Mutations in a nanobody designed against a bacterial CGGC domain-containing protein

Target sequence: MKIAILVNESTMDRCTGKGCFNAFYQQIDAFKSYSPEVELLGFTHVGGDLEHKIEKMINNGVDVVHLSSCLRAKYPEYQHLAHRLAEHFKVVGYTHGSEKGKSRDSISLDKKQRKVI

Starting nanobody, numbered sequentially along its chain: DVQLVESGGGLVQPGGSLRLSCAYSGSTSNIYRMDWYRQAPGKERELVAGILKGLSKYADSTNYADSVKGRFTISRDSAKNTVYLQMNSLKPEDTAVYYCNADSYSGDREYSYWGQGTQVTVSS

All structures and effects described here come from comparing computed models of the complex, and none is an experimental measurement.

1. Leu52→Asn + Gly107→Pro. In CDR2, Leu52 rests against the target's Arg84 and Glu87, while in CDR3 the Gly107 backbone hydrogen-bonds to its Gln79 and His83. The mutant ranks lower than the parent, here the starting design. Asn52 stays on Arg84 and hydrogen-bonds to Glu87, but Pro107 only grazes Gln79. Proline lacks a backbone NH and restricts the loop, which may explain the missing bonds, although either mutation could be responsible for the drop.

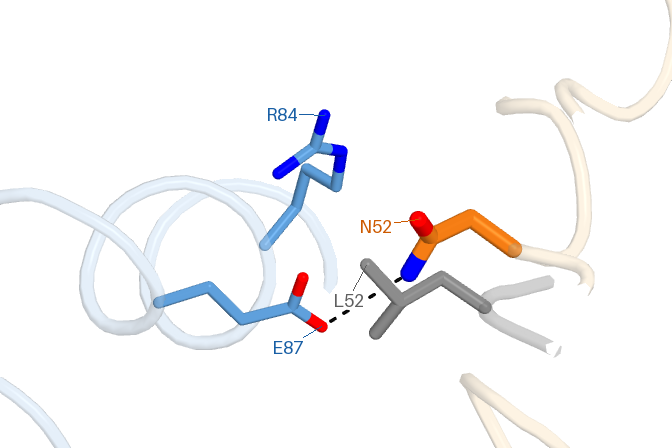
Leu52→Asn beside target Arg84 and Glu87, with the old side chain in gray, the new one in orange and target residues in blue. Throughout, dashed lines are the polar contacts of just the one model drawn; some don't hold up in repeat predictions, and the text doesn't count them.

2. Gly54→Pro + Asp108→Pro + Ser112→Asn. Gly54 in CDR2 brushes the target's His80; in CDR3, Asp108 lies against its Ile107 and Ser112 skims its Lys115. Computed binding goes down. All three new residues touch the target only lightly, and the binder's Arg45 and Asn101 lose their packing on target Ile117 and Lys115, respectively. Stiffer loops may shift the fit, but the mutations cannot be separated.

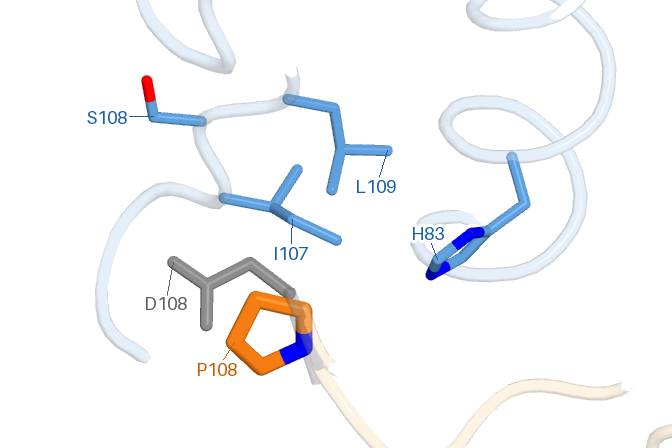
Asp108→Pro with target His83, Ile107, Ser108 and Leu109.

3. Arg33→Met + Tyr58→His. Arg33 in CDR1 forms a salt bridge with the target's Glu87, despite lying near its positive Lys115. Tyr58 in CDR2 contacts target Leu50 and hydrogen-bonds to the Gly48 backbone. This mutant scores far below the parent, and the model finds no reliable binding position for it. Neutral methionine cannot form the salt bridge, a plausible cause, though His58 may also contribute.

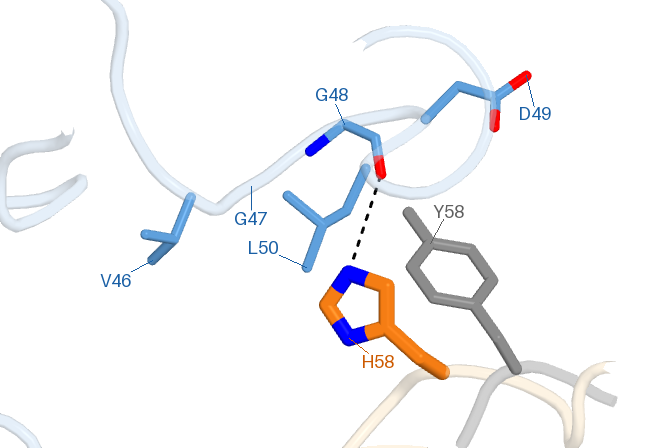
Tyr58→His near target Gly48, Asp49 and Leu50.

4. Ser112→Thr. The binder's Ser112 makes only glancing contact with the target's Lys115. The ranking is essentially unchanged, and the parent is retained. Threonine's extra methyl group lets it pack against the lysine, apparently too small a gain to matter.

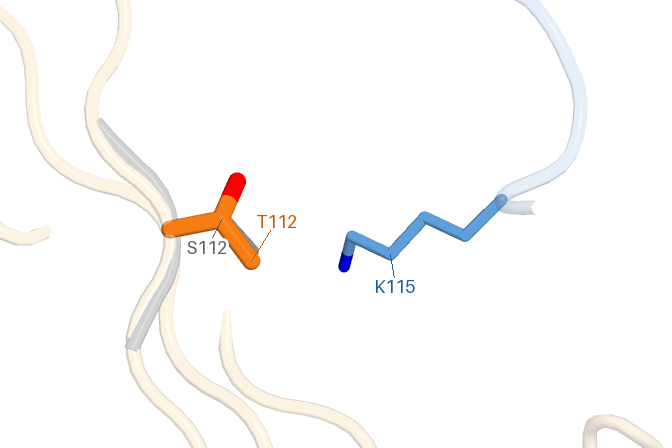
Ser112→Thr next to target Lys115.

5. Tyr58→Leu. The tyrosine offers a ring to the target's Leu50 and a hydrogen bond to its Gly48 backbone. The mutant comes out ahead in the prediction and becomes the parent. Leu58 keeps the Leu50 contact without the bond, suggesting that a compact nonpolar partner suits this spot. Since that bond is dispensable, suspicion in mutant 3 leans toward Arg33→Met, although histidine may simply fit Leu50 poorly.

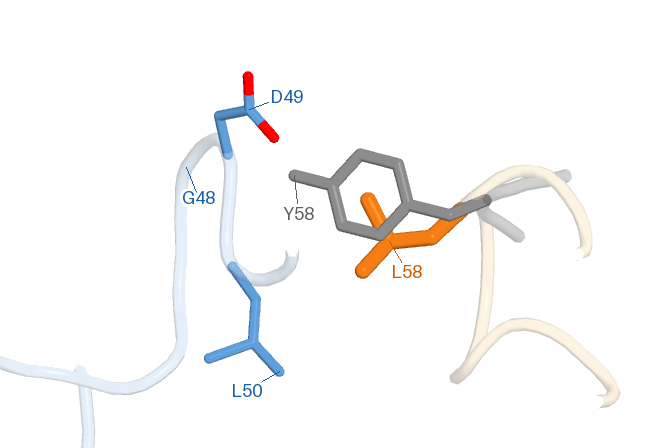
Tyr58→Leu with target Gly48, Asp49 and Leu50.

6. Tyr32→Trp + Asp108→Pro. Tyr32 in CDR1 lies against the target's His83 and Lys112 and, in this parent, hydrogen-bonds to Glu87 and Lys112. Asp108 contacts target Ile107 and bonds to the Ser108 backbone. Computed binding goes up, and both mutations are carried forward. Trp32 retains the packing and the Glu87 bond, whereas Pro108 makes only light contacts. The broader indole ring may cover His83 and Lys112 better, but its effect is not isolated from that of the proline.

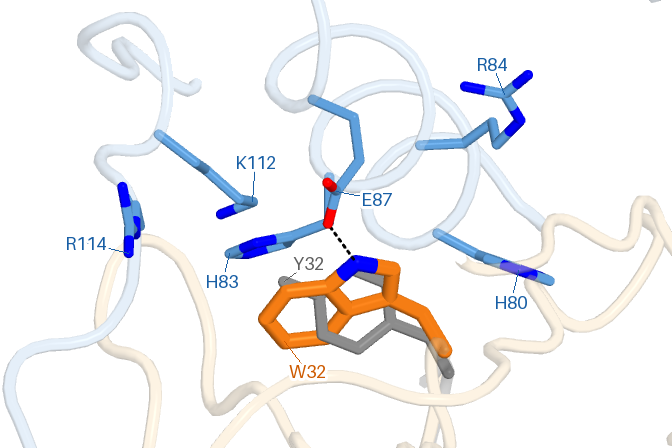
Tyr32→Trp among target His83, Arg84, Glu87 and Lys112.

7. Lys53→Glu. Lys53 in CDR2 leans on the target's His80 and hydrogen-bonds to it through the backbone. The mutant ranks far lower. Glu53 keeps that bond and adds another from its backbone to target Arg84, but no longer packs on His80; the binder's Asn101 also loses its packing on target Lys115. The shorter side chain or the reversed charge may be unfavorable, though the contacts do not explain so large a drop.

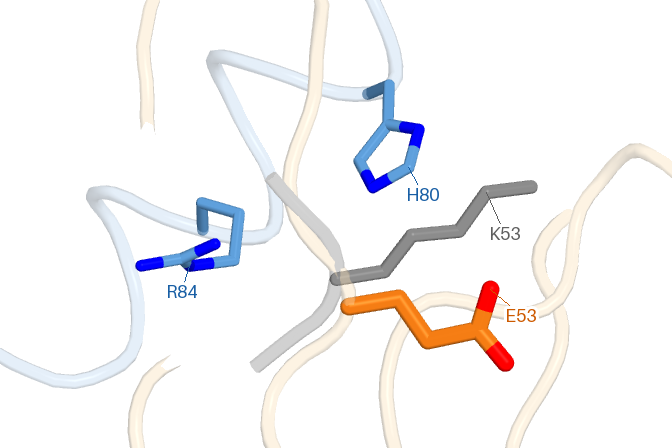
Lys53→Glu beside target His80 and Arg84.

8. Asn101→Gln + Pro108→Phe. Asn101 in CDR3 both packs against and hydrogen-bonds to the target's Lys115, while Pro108 skims His83 and the loop around Ile107. The pair comes out behind in the prediction. Phe108 settles on target Asp105, Ser106 and Ile107, but Gln101 leaves Lys115 and only brushes Arg114. The bonds from binder Asp35 to target Lys115 and from binder Gly107 to target His83 also disappear. The added packing probably fails to offset these polar losses.

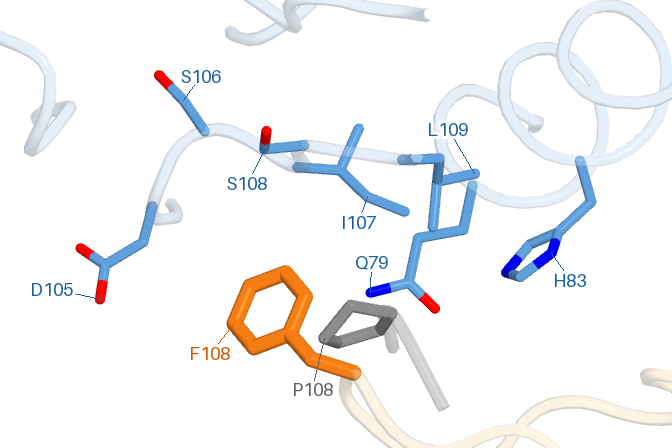
Pro108→Phe near target Asp105, Ser106 and Ile107.

9. Trp32→Ser + Asp103→Trp. Trp32 covers the target's His83 and Lys112 and bonds to Glu87; Asp103 in CDR3 forms a salt bridge with its Lys115. The mutant scores below the parent. Ser32 hardly reaches Lys112, Trp103 lies on target Arg114, and the binder's Asp35 and Asn101 both release Lys115. Losing the aromatic cover, the polar pocket around the lysine, or both could account for this.

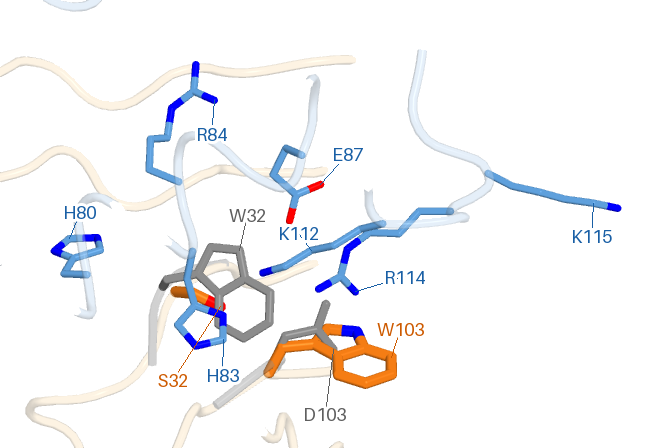
Trp32→Ser + Asp103→Trp with target His83, Glu87, Lys112, Arg114 and Lys115.

10. Ser56→Asp + Asp103→Ser + Ser112→Gly. Ser56 in CDR2 hydrogen-bonds to the target's Glu77 through both side chain and backbone. Asp103 pairs with target Lys115, which Ser112 grazes. Computed binding goes down sharply. Asp56 keeps only the backbone bond and puts a negative charge beside Glu77, while Ser103 and Gly112 have no stable target contact. Repulsion at one site and a lost salt bridge at another probably add together.

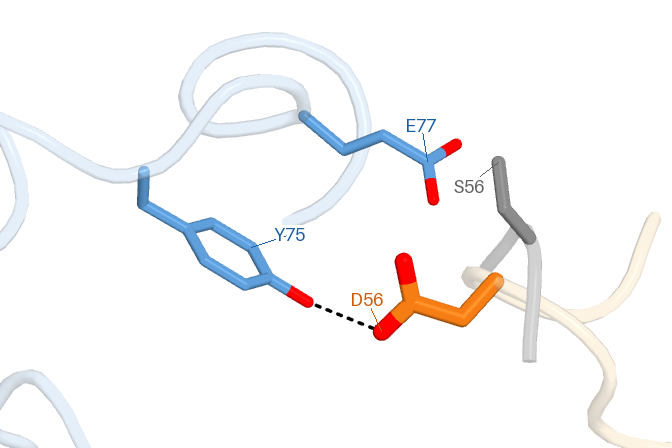
Ser56→Asp beside target Tyr75 and Glu77.

11. Met34→Leu + Pro108→Asp + Glu110→Thr. Met34 in CDR1 has no stable target contact, Pro108 lightly touches the loop around target Ile107, and Glu110 in CDR3 forms a salt bridge with target Lys112. This mutant ranks higher and becomes the parent. Asp108, the starting residue, again packs on Ile107, Leu34 remains off the interface, and Thr110 only skims His83 and Lys112. The bridges from position 110 to target Lys112 and from binder Asp35 to target Lys115 are both lost, so neither appears essential. The contacts do not reveal which mutation helps.

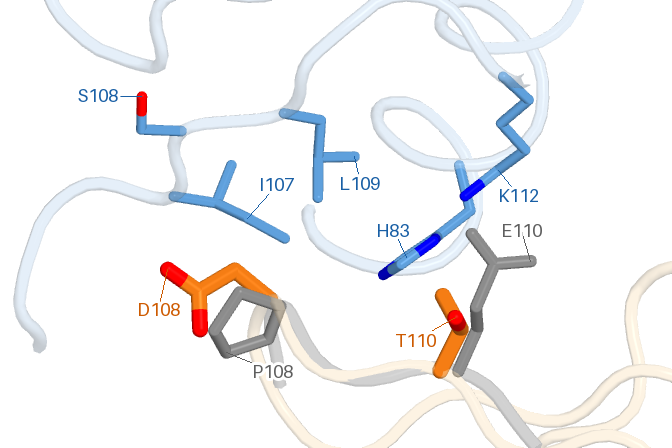
Pro108→Asp + Glu110→Thr with target His83, Ile107, Ser108 and Lys112.

12. Tyr105→His. Tyr105 in CDR3 lies across Gln79, His80 and His83 on a target helix. Histidine scores below the parent. It contacts the same residues, and the binder's Thr110 even gains a hydrogen bond to target Lys112, so the contacts alone do not explain the result. The smaller, more polar ring may cover the helix less well.

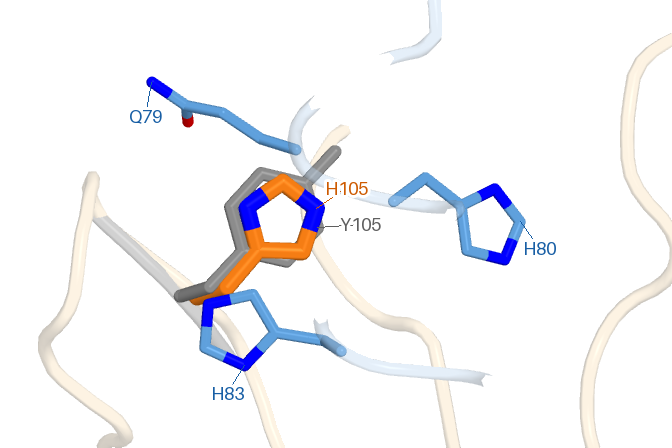
Tyr105→His against target Gln79, His80 and His83.

13. Asp35→Asn + Gly54→Val. In this parent, Asp35 in CDR1 is only marginally in touch with the target's Lys115, as is Gly54 with its His80. The mutant falls far behind in the prediction, with no dependable placement on the target. Glycine may permit a CDR2 turn that branched valine cannot adopt, or the charge of Asp35 may still matter near Lys115.

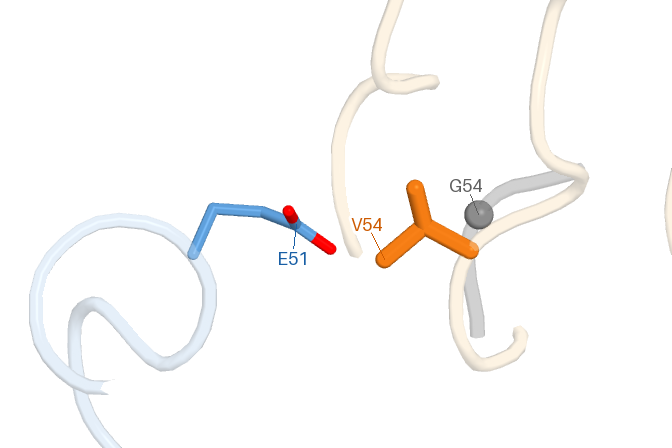
Gly54→Val with target Glu51.

14. Trp32→Asn + Ser56→Asn. Trp32 packs against the target's His83 and Lys112 and bonds to Glu87, while Ser56 bonds to its Glu77. The mutant ranks much lower. Asn56 preserves the Glu77 bonds and adds one to target Tyr75, but Asn32 merely grazes His80, His83 and Lys112. The binder's Gly107 also loses its bond to target Gln79. Removal of the large ring is the likelier cause, consistent with mutant 9, though neither tests it alone.

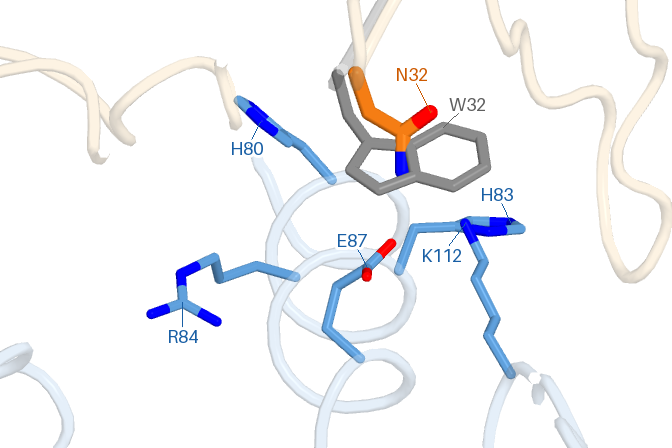
Trp32→Asn among target His80, His83, Glu87 and Lys112.

15. Gly54→Ala + Asn101→Arg. Gly54 brushes the target's His80, and Asn101 holds its Lys115 by packing and a hydrogen bond. Computed binding goes down. Ala54 makes the same faint contact, while Arg101 brings a positive charge close to target Arg114, and the binder's Asp103 switches its salt bridge from Lys115 to Arg114. Arginine probably suits this basic segment poorly, although every mutant that replaces Gly54 also does worse than its parent.

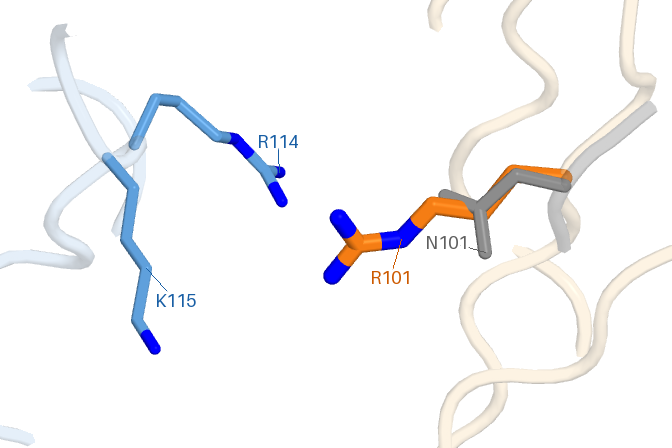
Asn101→Arg near target Arg114 and Lys115.

16. Leu52→Phe + Leu55→Ile + Tyr105→Ser. Leu52 contacts the target's Arg84 and Glu87, Leu55 in CDR2 its Glu77, His80 and Leu81, and Tyr105 its Gln79, His80 and His83. The combination scores far below the parent. Phe52 spreads onto His80 and His83, and Ile55 keeps the same partners, but Ser105 trades the ring's packing for a hydrogen bond to His83. The bonds from binder Trp32 to target Glu87 and from binder Gly107 to target His83 vanish. Mutant 12 makes the loss of tyrosine a likely contributor, and crowding by Phe52 may add to it.

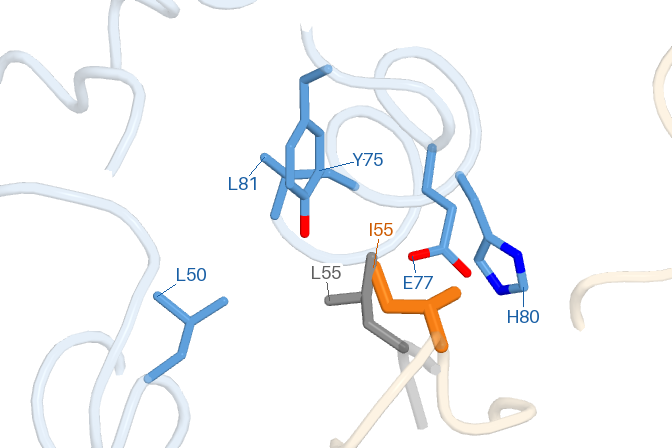
Leu55→Ile with target Glu77, His80 and Leu81.

The best design is mutant 11, which carries Tyr32→Trp + Met34→Leu + Tyr58→Leu + Glu110→Thr relative to the start. It ranks far higher than the starting nanobody, and its interface is predicted with confidence.

Final sequence: DVQLVESGGGLVQPGGSLRLSCAYSGSTSNIWRLDWYRQAPGKERELVAGILKGLSKLADSTNYADSVKGRFTISRDSAKNTVYLQMNSLKPEDTAVYYCNADSYSGDRTYSYWGQGTQVTVSS

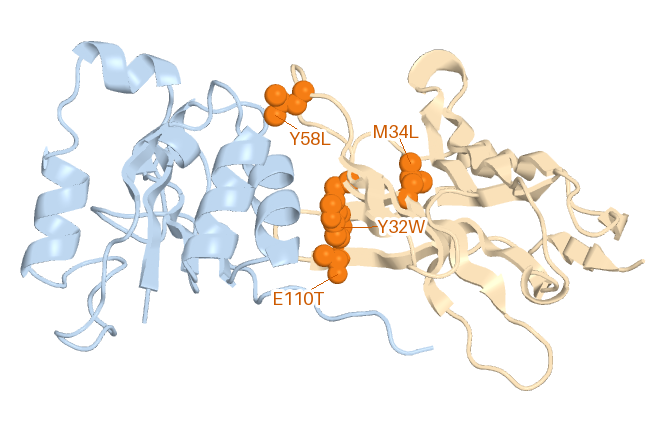
The final complex, with the target in pale blue, the binder in pale orange and side chains that differ from the start as orange spheres.

The predictions favor a binder that covers the target's helical face from Gln79 to Glu87 with large aromatic side chains, tryptophan at 32 and tyrosine at 105. Binder Leu52 and Leu55 add nonpolar packing there, and leucine is preferred to tyrosine at 58, against target Leu50. The polar partners to retain are binder Arg33 for target Glu87, Ser56 for Glu77, the backbones of Lys53 for His80 and Gly107 for Gln79 and His83, and Asn101 with Asp103 for Lys115. Binder position 112 tolerates threonine, and 110 needs no salt bridge.

The models disfavor smaller side chains at binder positions 32 and 105, acidic ones at 53 and 56, longer ones at 101, and replacement of Gly54 or Gly107. Only the preferences at 53, 58, 105 and 112 rest on single mutations; the others are inferred from contacts and combined changes.